Editing an antibody Fv against a Lactococcus phage head-tail adapter protein

The starting design is an antibody Fv that sits across the strands and a neighboring helical patch of a phage head-tail adapter protein from Lactococcus, possibly one domain of it. Nothing here is measured experimentally: the structures and the effects on binding are all computational predictions.

Target: MSVINLLETIAPDVKVVFKDKQNKTIIKWKQGFDTKILDPTFKFKKILTLDPERADYITVIVGD

Starting heavy and light chains: VH: EVQLVESGGGLVQPGGSLRLSCAASGFEFKYAFMHWVRQAPGKGLEWVASIYTYTGYTSYADSVKGRFTISADTSKNTAYLQMNSLRAEDTAVYYCARSGNDDDDFWKFYYMVYWGQGTLVTVSS VL: DIQMTQSPSSLSASVGDRVTITCRASQSVDDDYLAWYQQKPGKAPKLLIYSISTLQSGVPSRFSGSRSGTDFTLTISSLQPEDFATYYCQQLNFPPPYTFGQGTKVELK

This is the structural model for those sequences.
């Protein structure tokens, strides 16, 4: 599953925090934001974990 | 401790060029919004340019489009503002600023949380 | 582009006064990304408030922000000696430009 696949499935206004494998925040995303800020390479990164436990945002760790 | 230090300001003639640097410490540049904001003597704040360092996405105020270029070197934790075709109205203190990125607060990612001390650019004959 | 019209341009006040500063946006927007800054002479701006009403860490609770339509308000409930400064609003709605208000200078009466 890739970043772009996730963005195609989540509802408007859903918040996502994307992190690298070192748990460093890459970007804080709200569904509906202008995708111009996203690099095509980032859109094809693999989702390694998806943690929905927080009420305010989903945490997603991405890899290559 | 996050710190931003601007350098490269000085006196330059109209039509000249100058390169400003913003050196960062206390955080990594890999995933940051960096901004330049200027303030003419006795005047208000004006946004100049922004870059998202991870993707290289850049944006510019209309007053500087085609003349100024923002860039970043993440290996040096430094942002730059290349200023060409300088005009008298470009005379200002230039601040760099950074988004909040390591905070639990989701929205700080989009606000100018950390500021440098500024560097003065004077464009005069 | 969204212009921010800030008022008043200056005001005089005494320690203990309630101070209100207003920024008006030229357009109504659904998600208003609005910040307030304090700037003292010779210093860089300091973030006070982000997301209209959220206090930045270390900012005293006498500062508050609010919204009514396209009007955004910074309030200082009881002015202190260290609050004499110039205040700016800024809208940060993506996509840029990220425009500032013209500033309000708060002076000792």
């Amino acid at each position: 599953m890739s970043v772009i696949n996730l963005l195609e499935t989540i509802a408007p206004d859903v918040k996502v925090v994307f992190k690298d494998k070192q748990n460093k925040t890459i970007i804080k995303w709200k569904q509906g934001f202008d995708t111009k800020i996203l690099d095509p390479t980032f859109k094809f990164k693999k989702i390694l974990t998806l943690d929905p436990e927080r009420a305010d945002y989903i945490t997603v760790i991405v890899g290559d | 401790e996050v710190q931003l230090v601007e350098s490269g300001g000085g006196l330059v003639q109209p039509g000249g060029s100058l390169r400003l640097s913003c050196a960062a410490s206390g955080f990594e540049f890999k995933y940051a919004f960096m901004h330049w904001v200027r303030q003419a003597p006795g005047k208000g704040l004006e946004w100049v340019a922004s870059i998202y360092t991870y993707t290289g996405y850049t944006s510019y105020a209309d007053s500087v489009k085609g003349r100024f270029t923002i860039s970043a070197d993440t290996s040096k934790n430094t942002a730059y503002l290349q200023m060409n075709s300088l005009r008298a109205e470009d005379t200002a203190v230039y601040y760099c600023a950074r988004s909040g990125n390591d905070d639990d607060d989701f929205w700080k990612f989009y606000y100018m949380v950390y500021w440098g001390q500024g560097t003065l650019v004077t464009v005069s004959s | 582009d969204i212009q921010m019209t800030q008022s008043p341009s200056s005001l005089s006040a005494s320690v203990g006064d309630r101070v209100t500063i207003t920024c008006r946006a030229s357009q109504s927007v659904d998600d208003d990304y609005l910040a307030w800054y304090q700037q003292k002479p010779g210093k860089a701006p300091k973030l006070l408030i982000y997301s209209i009403s959220t206090l930045q860490s270390g900012v005293p609770s006498r500062f508050s922000g609010s919204r009514s339509g396209t009007d955004f308000t910074l309030t200082i409930s009881s002015l202190q000696p260290e609050d004499f400064a110039t205040y700016y609003c800024q809208q940060l709605n993506f996509p840029p430009p990220y425009t500032f208000g013209q500033g309000t200078k708060v002076e000792l009466k």

Numbering runs sequentially along each chain. Antibody residues carry a chain label; unlabeled residues are the target's.

CDR-H3 lies along the strand around target Lys28, hydrogen-bonding to it and spreading aromatic rings over the surface nearby. CDR-H2 covers Ile26, Ile27 and the helical patch around Ile37, while CDR-H1 reaches the loop at Asp20. The light chain meets the site around Lys30 and Asp34. Each step edits the reference, the best design so far, which is initially this one.

1. Heavy-chain Y52V/T55I alters two CDR-H2 residues: the tyrosine hydrogen-bonds to the Ile26 backbone and covers Ile27 and Ile37, and the threonine bonds to the Ile37 backbone. Introduced into the binder, the pair compromises predicted affinity. The variant has no reliable placement, so its contacts cannot be read. Both hydroxyls are gone, and extra hydrocarbon probably cannot replace bonds to the target's main chain.

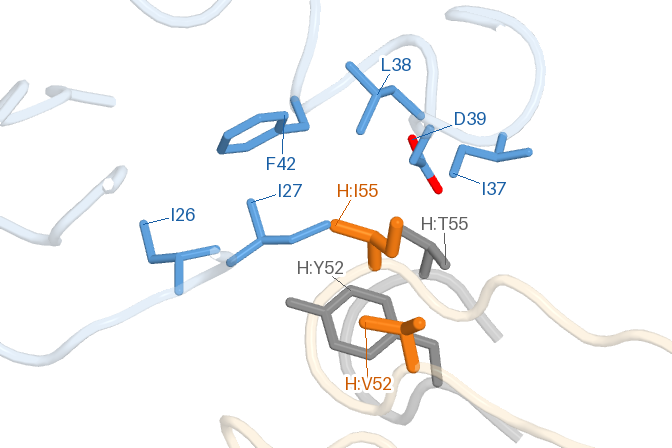
Heavy-chain Y52V/T55I near target Ile26, Ile27 and Ile37, with old side chains gray, new ones orange and target residues blue. Here and below, any dashes link polar atoms that lie close in one sampled model; the text counts only contacts that most of the models share.

2. Heavy-chain Y31I/T55Q replaces the same threonine and the CDR-H1 tyrosine, which bonds to Asp20 and lies against Lys24, Thr25 and Ile26. The modelled interface becomes much weaker, and the orientation is uncertain. Isoleucine cannot bond to Asp20, and glutamine may be too long for the threonine's backbone contact.

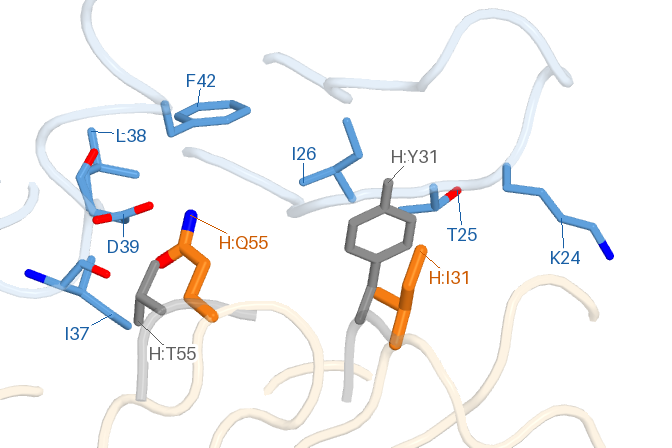
Heavy-chain Y31I/T55Q with target Lys24, Thr25, Ile26 and Ile37.

3. Heavy-chain D103L/F106W/Y110V falls within CDR-H3. The aspartate bonds to Lys28 through its own backbone; the phenylalanine nestles among Lys15, Val17, Lys28, Trp29 and target Tyr57; the tyrosine bonds to the Lys28 backbone and meets target Phe33. Predicted recognition is far poorer, with no settled complex. Tryptophan may crowd the phenylalanine's niche, and valine offers neither the tyrosine's reach nor its hydroxyl.

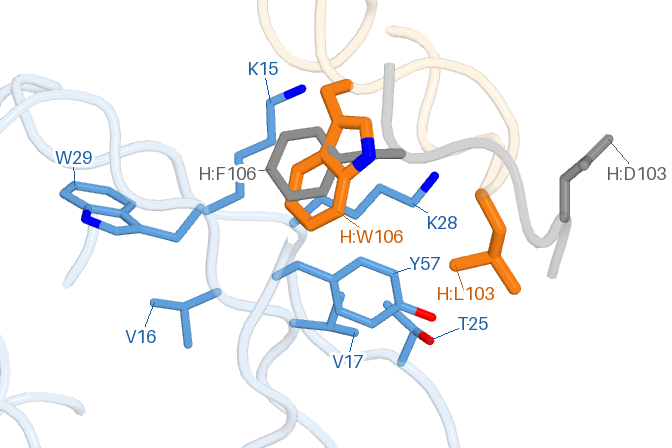
Heavy-chain F106W and D103L with target Lys15, Val17, Lys28, Trp29 and Tyr57.

4. Heavy-chain Y57K/F106Y changes that phenylalanine and a CDR-H2 ring resting against Lys36 and Ile37. The computed effect on binding is strongly detrimental, and no dependable pose emerges. The new lysine could be repelled by Lys36, or the added hydroxyl could be awkward to bury.

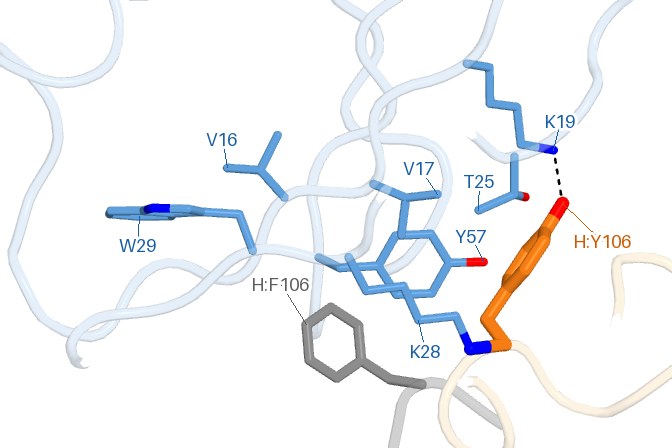
Heavy-chain F106Y among target Val16, Val17, Lys28, Trp29 and Tyr57.

5. Heavy-chain Y31L/D103N/F109Y involves the partner of Asp20, the aspartate beside Lys28, and a ring lying over Ile27 and Lys28. Together these give a severely compromised predicted affinity and an unresolved pose. Even the conservative changes remove a charge near a lysine and add polarity over an isoleucine, while leucine forfeits the Asp20 bond; any could be responsible.

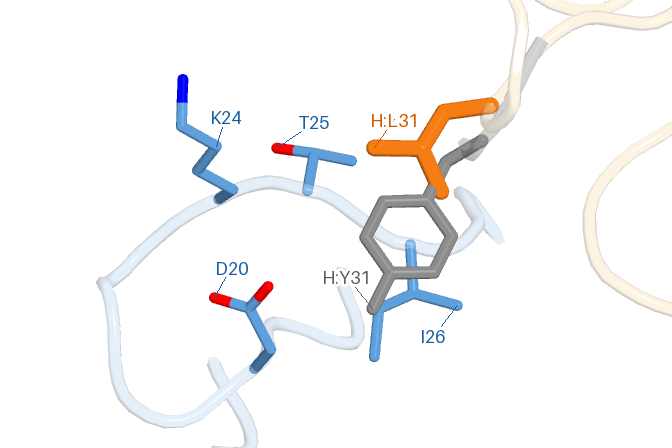
Heavy-chain Y31L beside target Asp20, Lys24, Thr25 and Ile26.

6. Heavy-chain Y31R/F33R comes with light-chain Y33S. The old heavy-chain rings meet the Asp20 loop and Ile37 respectively, and the light-chain tyrosine grazes target Lys30 and Phe33. Under these edits, the predicted interface weakens sharply and the Fv cannot be placed with assurance. Arginine could in principle pair with Asp20, but two new positive charges probably suit this lysine-rich, partly hydrophobic face poorly.

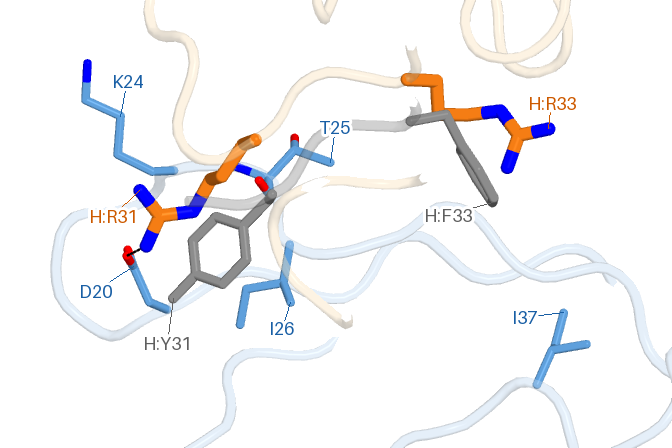
Heavy-chain Y31R/F33R with target Asp20, Lys24, Ile26 and Ile37.

7. Heavy-chain Y31W/N101Y/D105W replaces the Asp20 partner, an asparagine with no persistent contact, and another aspartate whose backbone bonds to Lys28. In this variant, modelled recognition is much poorer and the geometry is doubtful. The added bulk may reshape CDR-H3, and tryptophan may miss the tyrosine's bond.

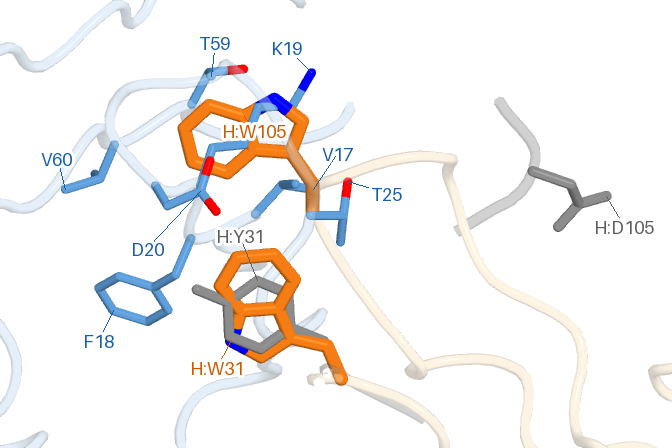
Heavy-chain Y31W and D105W, laid onto the reference pose, near target Val17, Lys19, Asp20 and Thr25.

8. Heavy-chain Y54D/D103V/F106Y changes the ring covering Ile26 and Phe42, along with two CDR-H3 neighbors of Lys28. The predicted effect is very unfavorable, leaving no trustworthy arrangement. A carboxylate against those hydrophobic side chains is a plausible cost, although F106Y also featured in the loss at step 4.

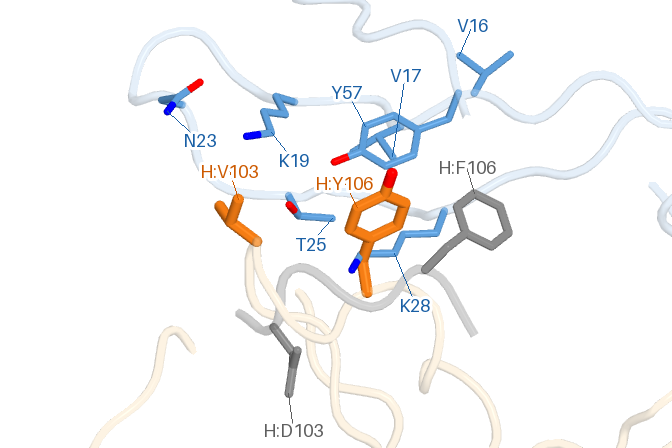
Heavy-chain F106Y and D103V, laid onto the reference pose, with target Val17, Thr25, Lys28 and Tyr57.

9. Heavy-chain D104M/Y110M replaces an aspartate that only brushes Lys28 and target Tyr57, and the tyrosine bonded to the Lys28 backbone. Expected affinity is badly compromised, and the pose is indeterminate. Methionine cannot reproduce the hydroxyl's bond, which makes the tyrosine the likelier loss, though the aspartate's charge may matter too.

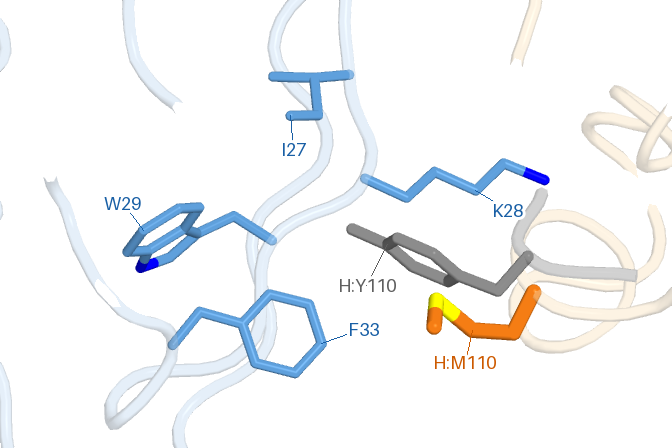
Heavy-chain Y110M beside target Ile27, Lys28, Trp29 and Phe33.

10. Heavy-chain Y54T/Y57I/W107N exchanges the rings over Ile26 and Phe42, over Lys36 and Ile37, and over Lys15, Lys30 and target Phe33. The computed interface becomes far weaker, without a credible docking. Smaller side chains presumably leave too much of these surfaces uncovered.

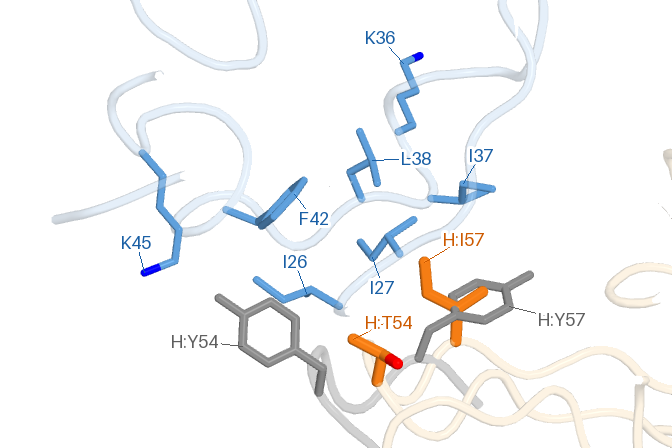
Heavy-chain Y54T and Y57I with target Ile26, Lys36, Ile37 and Phe42.

11. Heavy-chain W107F comes with light-chain Y33F/Q56A. The tryptophan spans target Lys15, Lys30 and Phe33, the tyrosine skims the latter two, and the glutamine makes no lasting contact. Predicted recognition is better, and this variant becomes the reference. Heavy-chain Phe107 keeps both lysines but gives up target Phe33, which light-chain Phe33 now engages properly; light-chain Ala56 stays clear of the target. The two rings may share this surface more comfortably, but no edit can be credited alone.

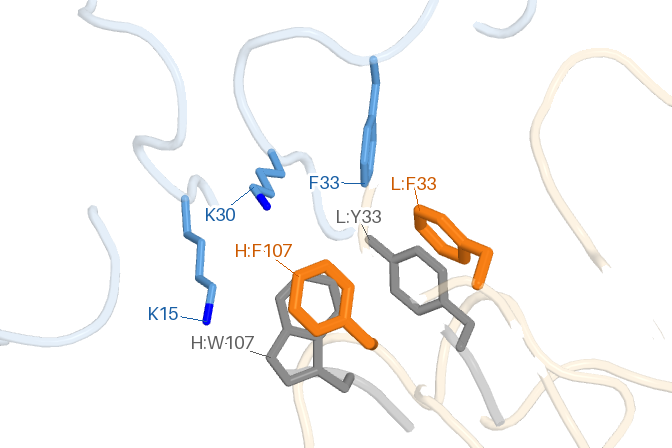
Heavy-chain W107F and light-chain Y33F with target Lys15, Lys30 and Phe33.

12. Heavy-chain Y54W with light-chain D31Y alters the ring over Ile26 and Phe42 and an aspartate that forms a salt bridge with target Lys30, while sitting near the like-charged Asp13. The effect on modelled binding is strongly detrimental, and placement is unreliable. Any relief of repulsion seems outweighed by the lost salt bridge, the larger ring, or both.

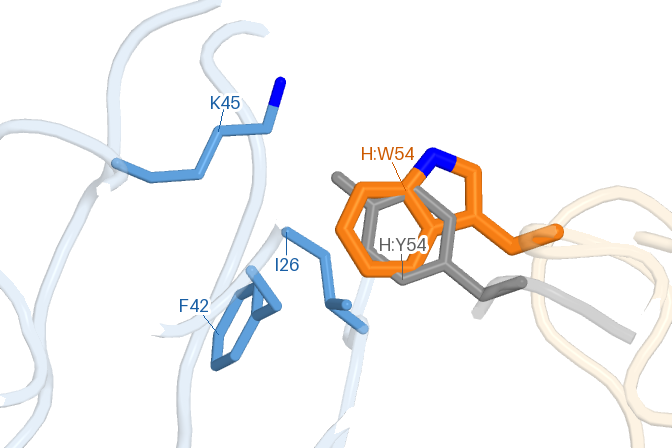
Heavy-chain Y54W near target Ile26, Phe42 and Lys45.

13. Heavy-chain Y57Q/F106A with light-chain F94L removes the ring on Lys36 and Ile37, the one lodged between the strands, and a CDR-L3 ring touching Asp34 and Ile37. Predicted affinity drops steeply, and no clear pose survives. Alanine would leave the broad niche by Val17 and Trp29 largely empty, probably compounding the other losses.

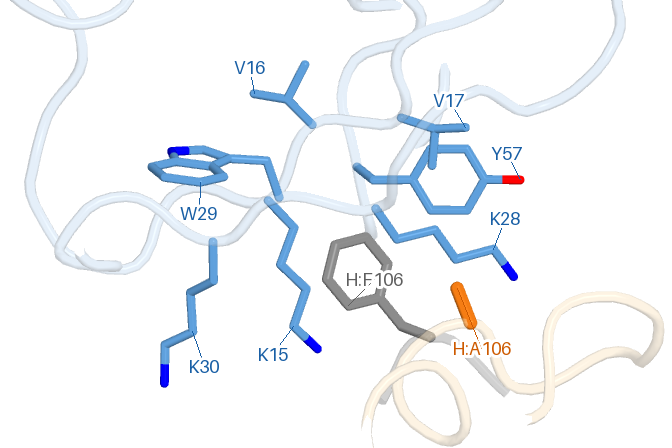
Heavy-chain F106A, laid onto the reference pose, among target Lys15, Val17, Lys28, Trp29 and Tyr57.

14. Heavy-chain Y54H/F106Y/Y110L changes the cover for Ile26 and Phe42 and two CDR-H3 rings contacting Lys28. The interface is predicted to become much weaker, with the orientation in doubt. Leucine cannot keep the backbone bond. F106Y again accompanies a large loss, suggesting that its hydroxyl is unwelcome, though it is never made alone.

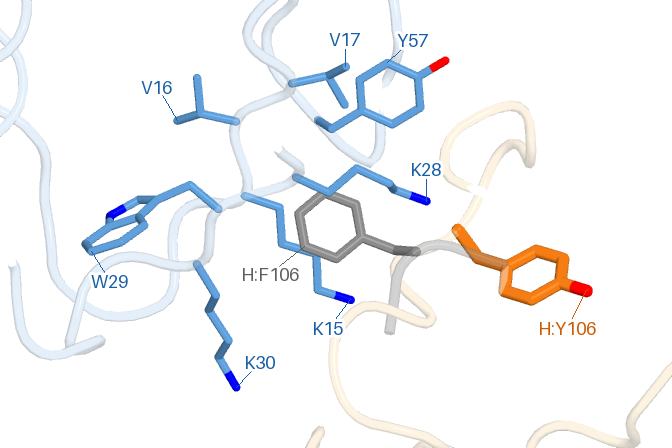
Heavy-chain F106Y with target Lys15, Val16, Val17, Lys28 and Trp29.

15. Heavy-chain F109I/Y110E with light-chain D31E replaces the rings flanking Lys28 and lengthens the acid paired with target Lys30. Computed recognition is far poorer, and the complex is ill defined. Charge complementarity apparently does not make up for lost aromatic surface and the tyrosine's backbone bond; the longer acid may also sit differently.

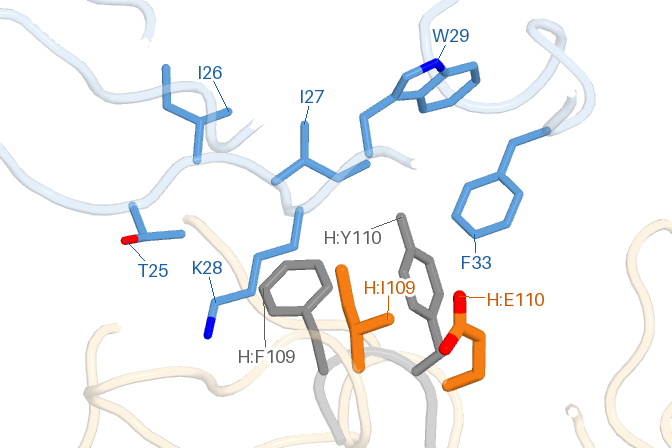
Heavy-chain F109I/Y110E, laid onto the reference pose, with target Ile27, Lys28, Trp29 and Phe33.

16. Heavy-chain Y31F/F107K removes the hydroxyl from the Asp20 partner and replaces the ring against Lys15 and Lys30. The predicted effect is highly detrimental, with no firm placement. Losing the hydrogen bond and putting a lysine beside two target lysines are both likely costs.

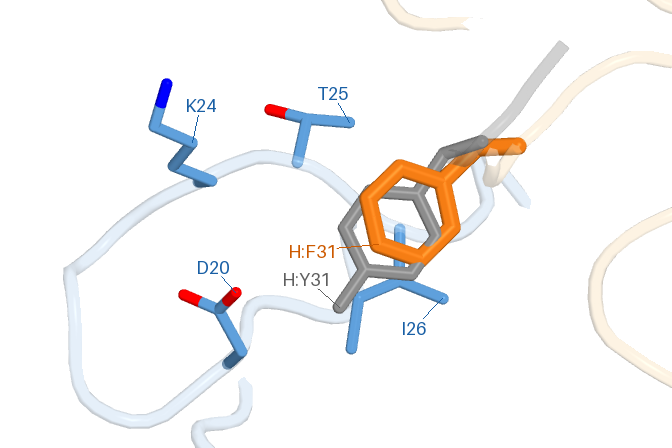
Heavy-chain Y31F beside target Asp20, Lys24, Thr25 and Ile26.

17. Heavy-chain K30Y/F107Q changes a CDR-H1 lysine that only glances Asp20, and the same ring against target Lys15 and Lys30. Predicted affinity is compromised. The new tyrosine finds no stable partner, and the glutamine keeps just a faint contact with Lys15. The lysines' hydrocarbon stems probably favor a ring, which also fits the losses with asparagine and lysine here.

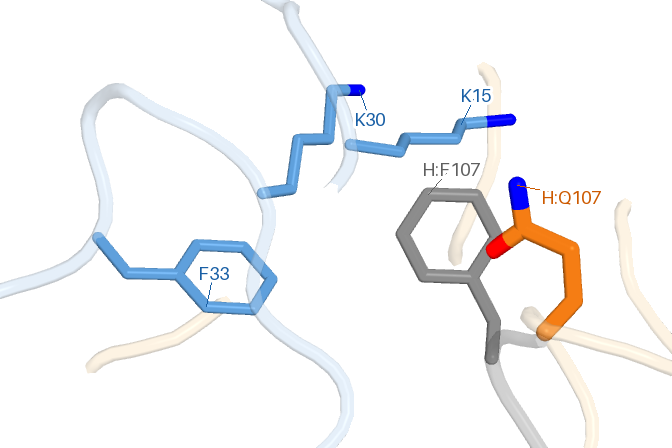
Heavy-chain F107Q with target Lys15, Lys30 and Phe33.

18. Heavy-chain G56S with light-chain P96M changes residues in CDR-H2 and CDR-L3, neither in sustained contact with the target. The modelled interface becomes stronger, and this variant becomes the reference. The new side chains make no regular contact either, but light-chain Phe94 trades Asp34 for target Trp29 and Phe33, and light-chain Pro95 gains Ile37. Removing the adjacent proline may let CDR-L3 settle onto more hydrophobic surface, although the serine could contribute.

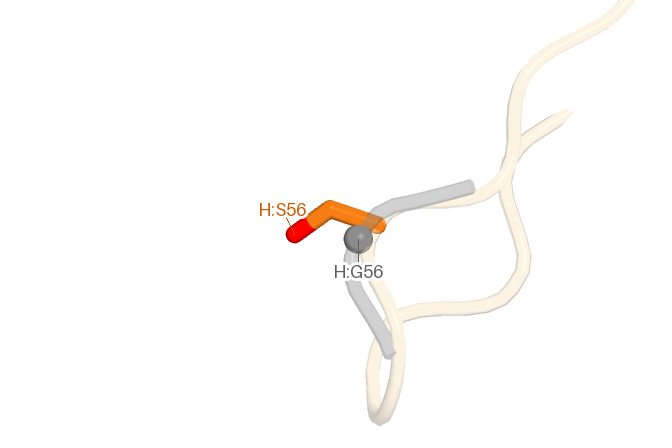
Heavy-chain G56S, with no target residue close enough to be drawn.

The best design overall is that of step 18, carrying heavy-chain G56S/W107F and light-chain Y33F/Q56A/P96M. It is predicted to bind far better than the start, with moderate confidence in the modelled interface.

Final heavy and light chains: VH: EVQLVESGGGLVQPGGSLRLSCAASGFEFKYAFMHWVRQAPGKGLEWVASIYTYTSYTSYADSVKGRFTISADTSKNTAYLQMNSLRAEDTAVYYCARSGNDDDDFFKFYYMVYWGQGTLVTVSS VL: DIQMTQSPSSLSASVGDRVTITCRASQSVDDDFLAWYQQKPGKAPKLLIYSISTLASGVPSRFSGSRSGTDFTLTISSLQPEDFATYYCQQLNFPMPYTFGQGTKVELK

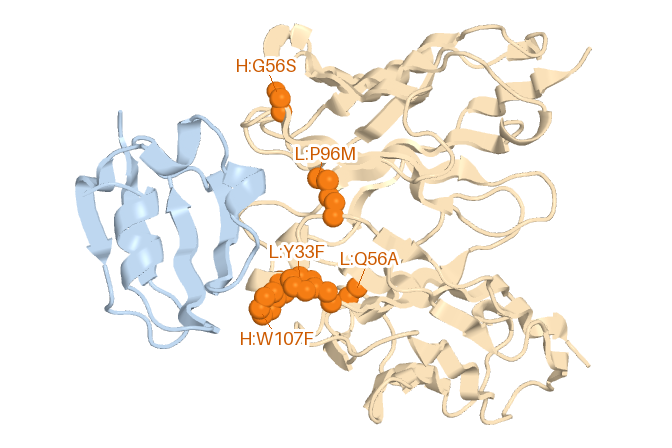
The whole final complex, with the target pale blue, the binder pale orange and side chains that differ from the start as orange spheres.

For this target, the predictions favor aromatic cover held by a few hydrogen bonds, though edits made in groups leave individual contributions uncertain. Hydroxyls suit heavy-chain Tyr31, facing Asp20, and heavy-chain Tyr52, Thr55 and Tyr110, facing the backbones of Ile26, Ile37 and Lys28 respectively. Phenylalanine suits heavy-chain 106, by Val17 and Trp29; heavy-chain 107, against Lys15 and Lys30; and heavy-chain 109, over Ile27 and Lys28. Heavy-chain Phe33, Tyr54 and Tyr57 complete the cover from Ile26 and Ile27 to Ile37 and Phe42.

From the light chain, the predictions favor Asp31 for the salt bridge to target Lys30, phenylalanines at light-chain 33 and 94 around target Phe33, and light-chain Pro95 against Ile37. They disfavor removing the bonding hydroxyls, swapping contact rings for small or charged side chains, adding bulk at heavy-chain 106, and bringing positive charge near the target's lysines. The predicted gains come with modest changes to the rings near target Phe33 and with loop edits just outside the contact surface.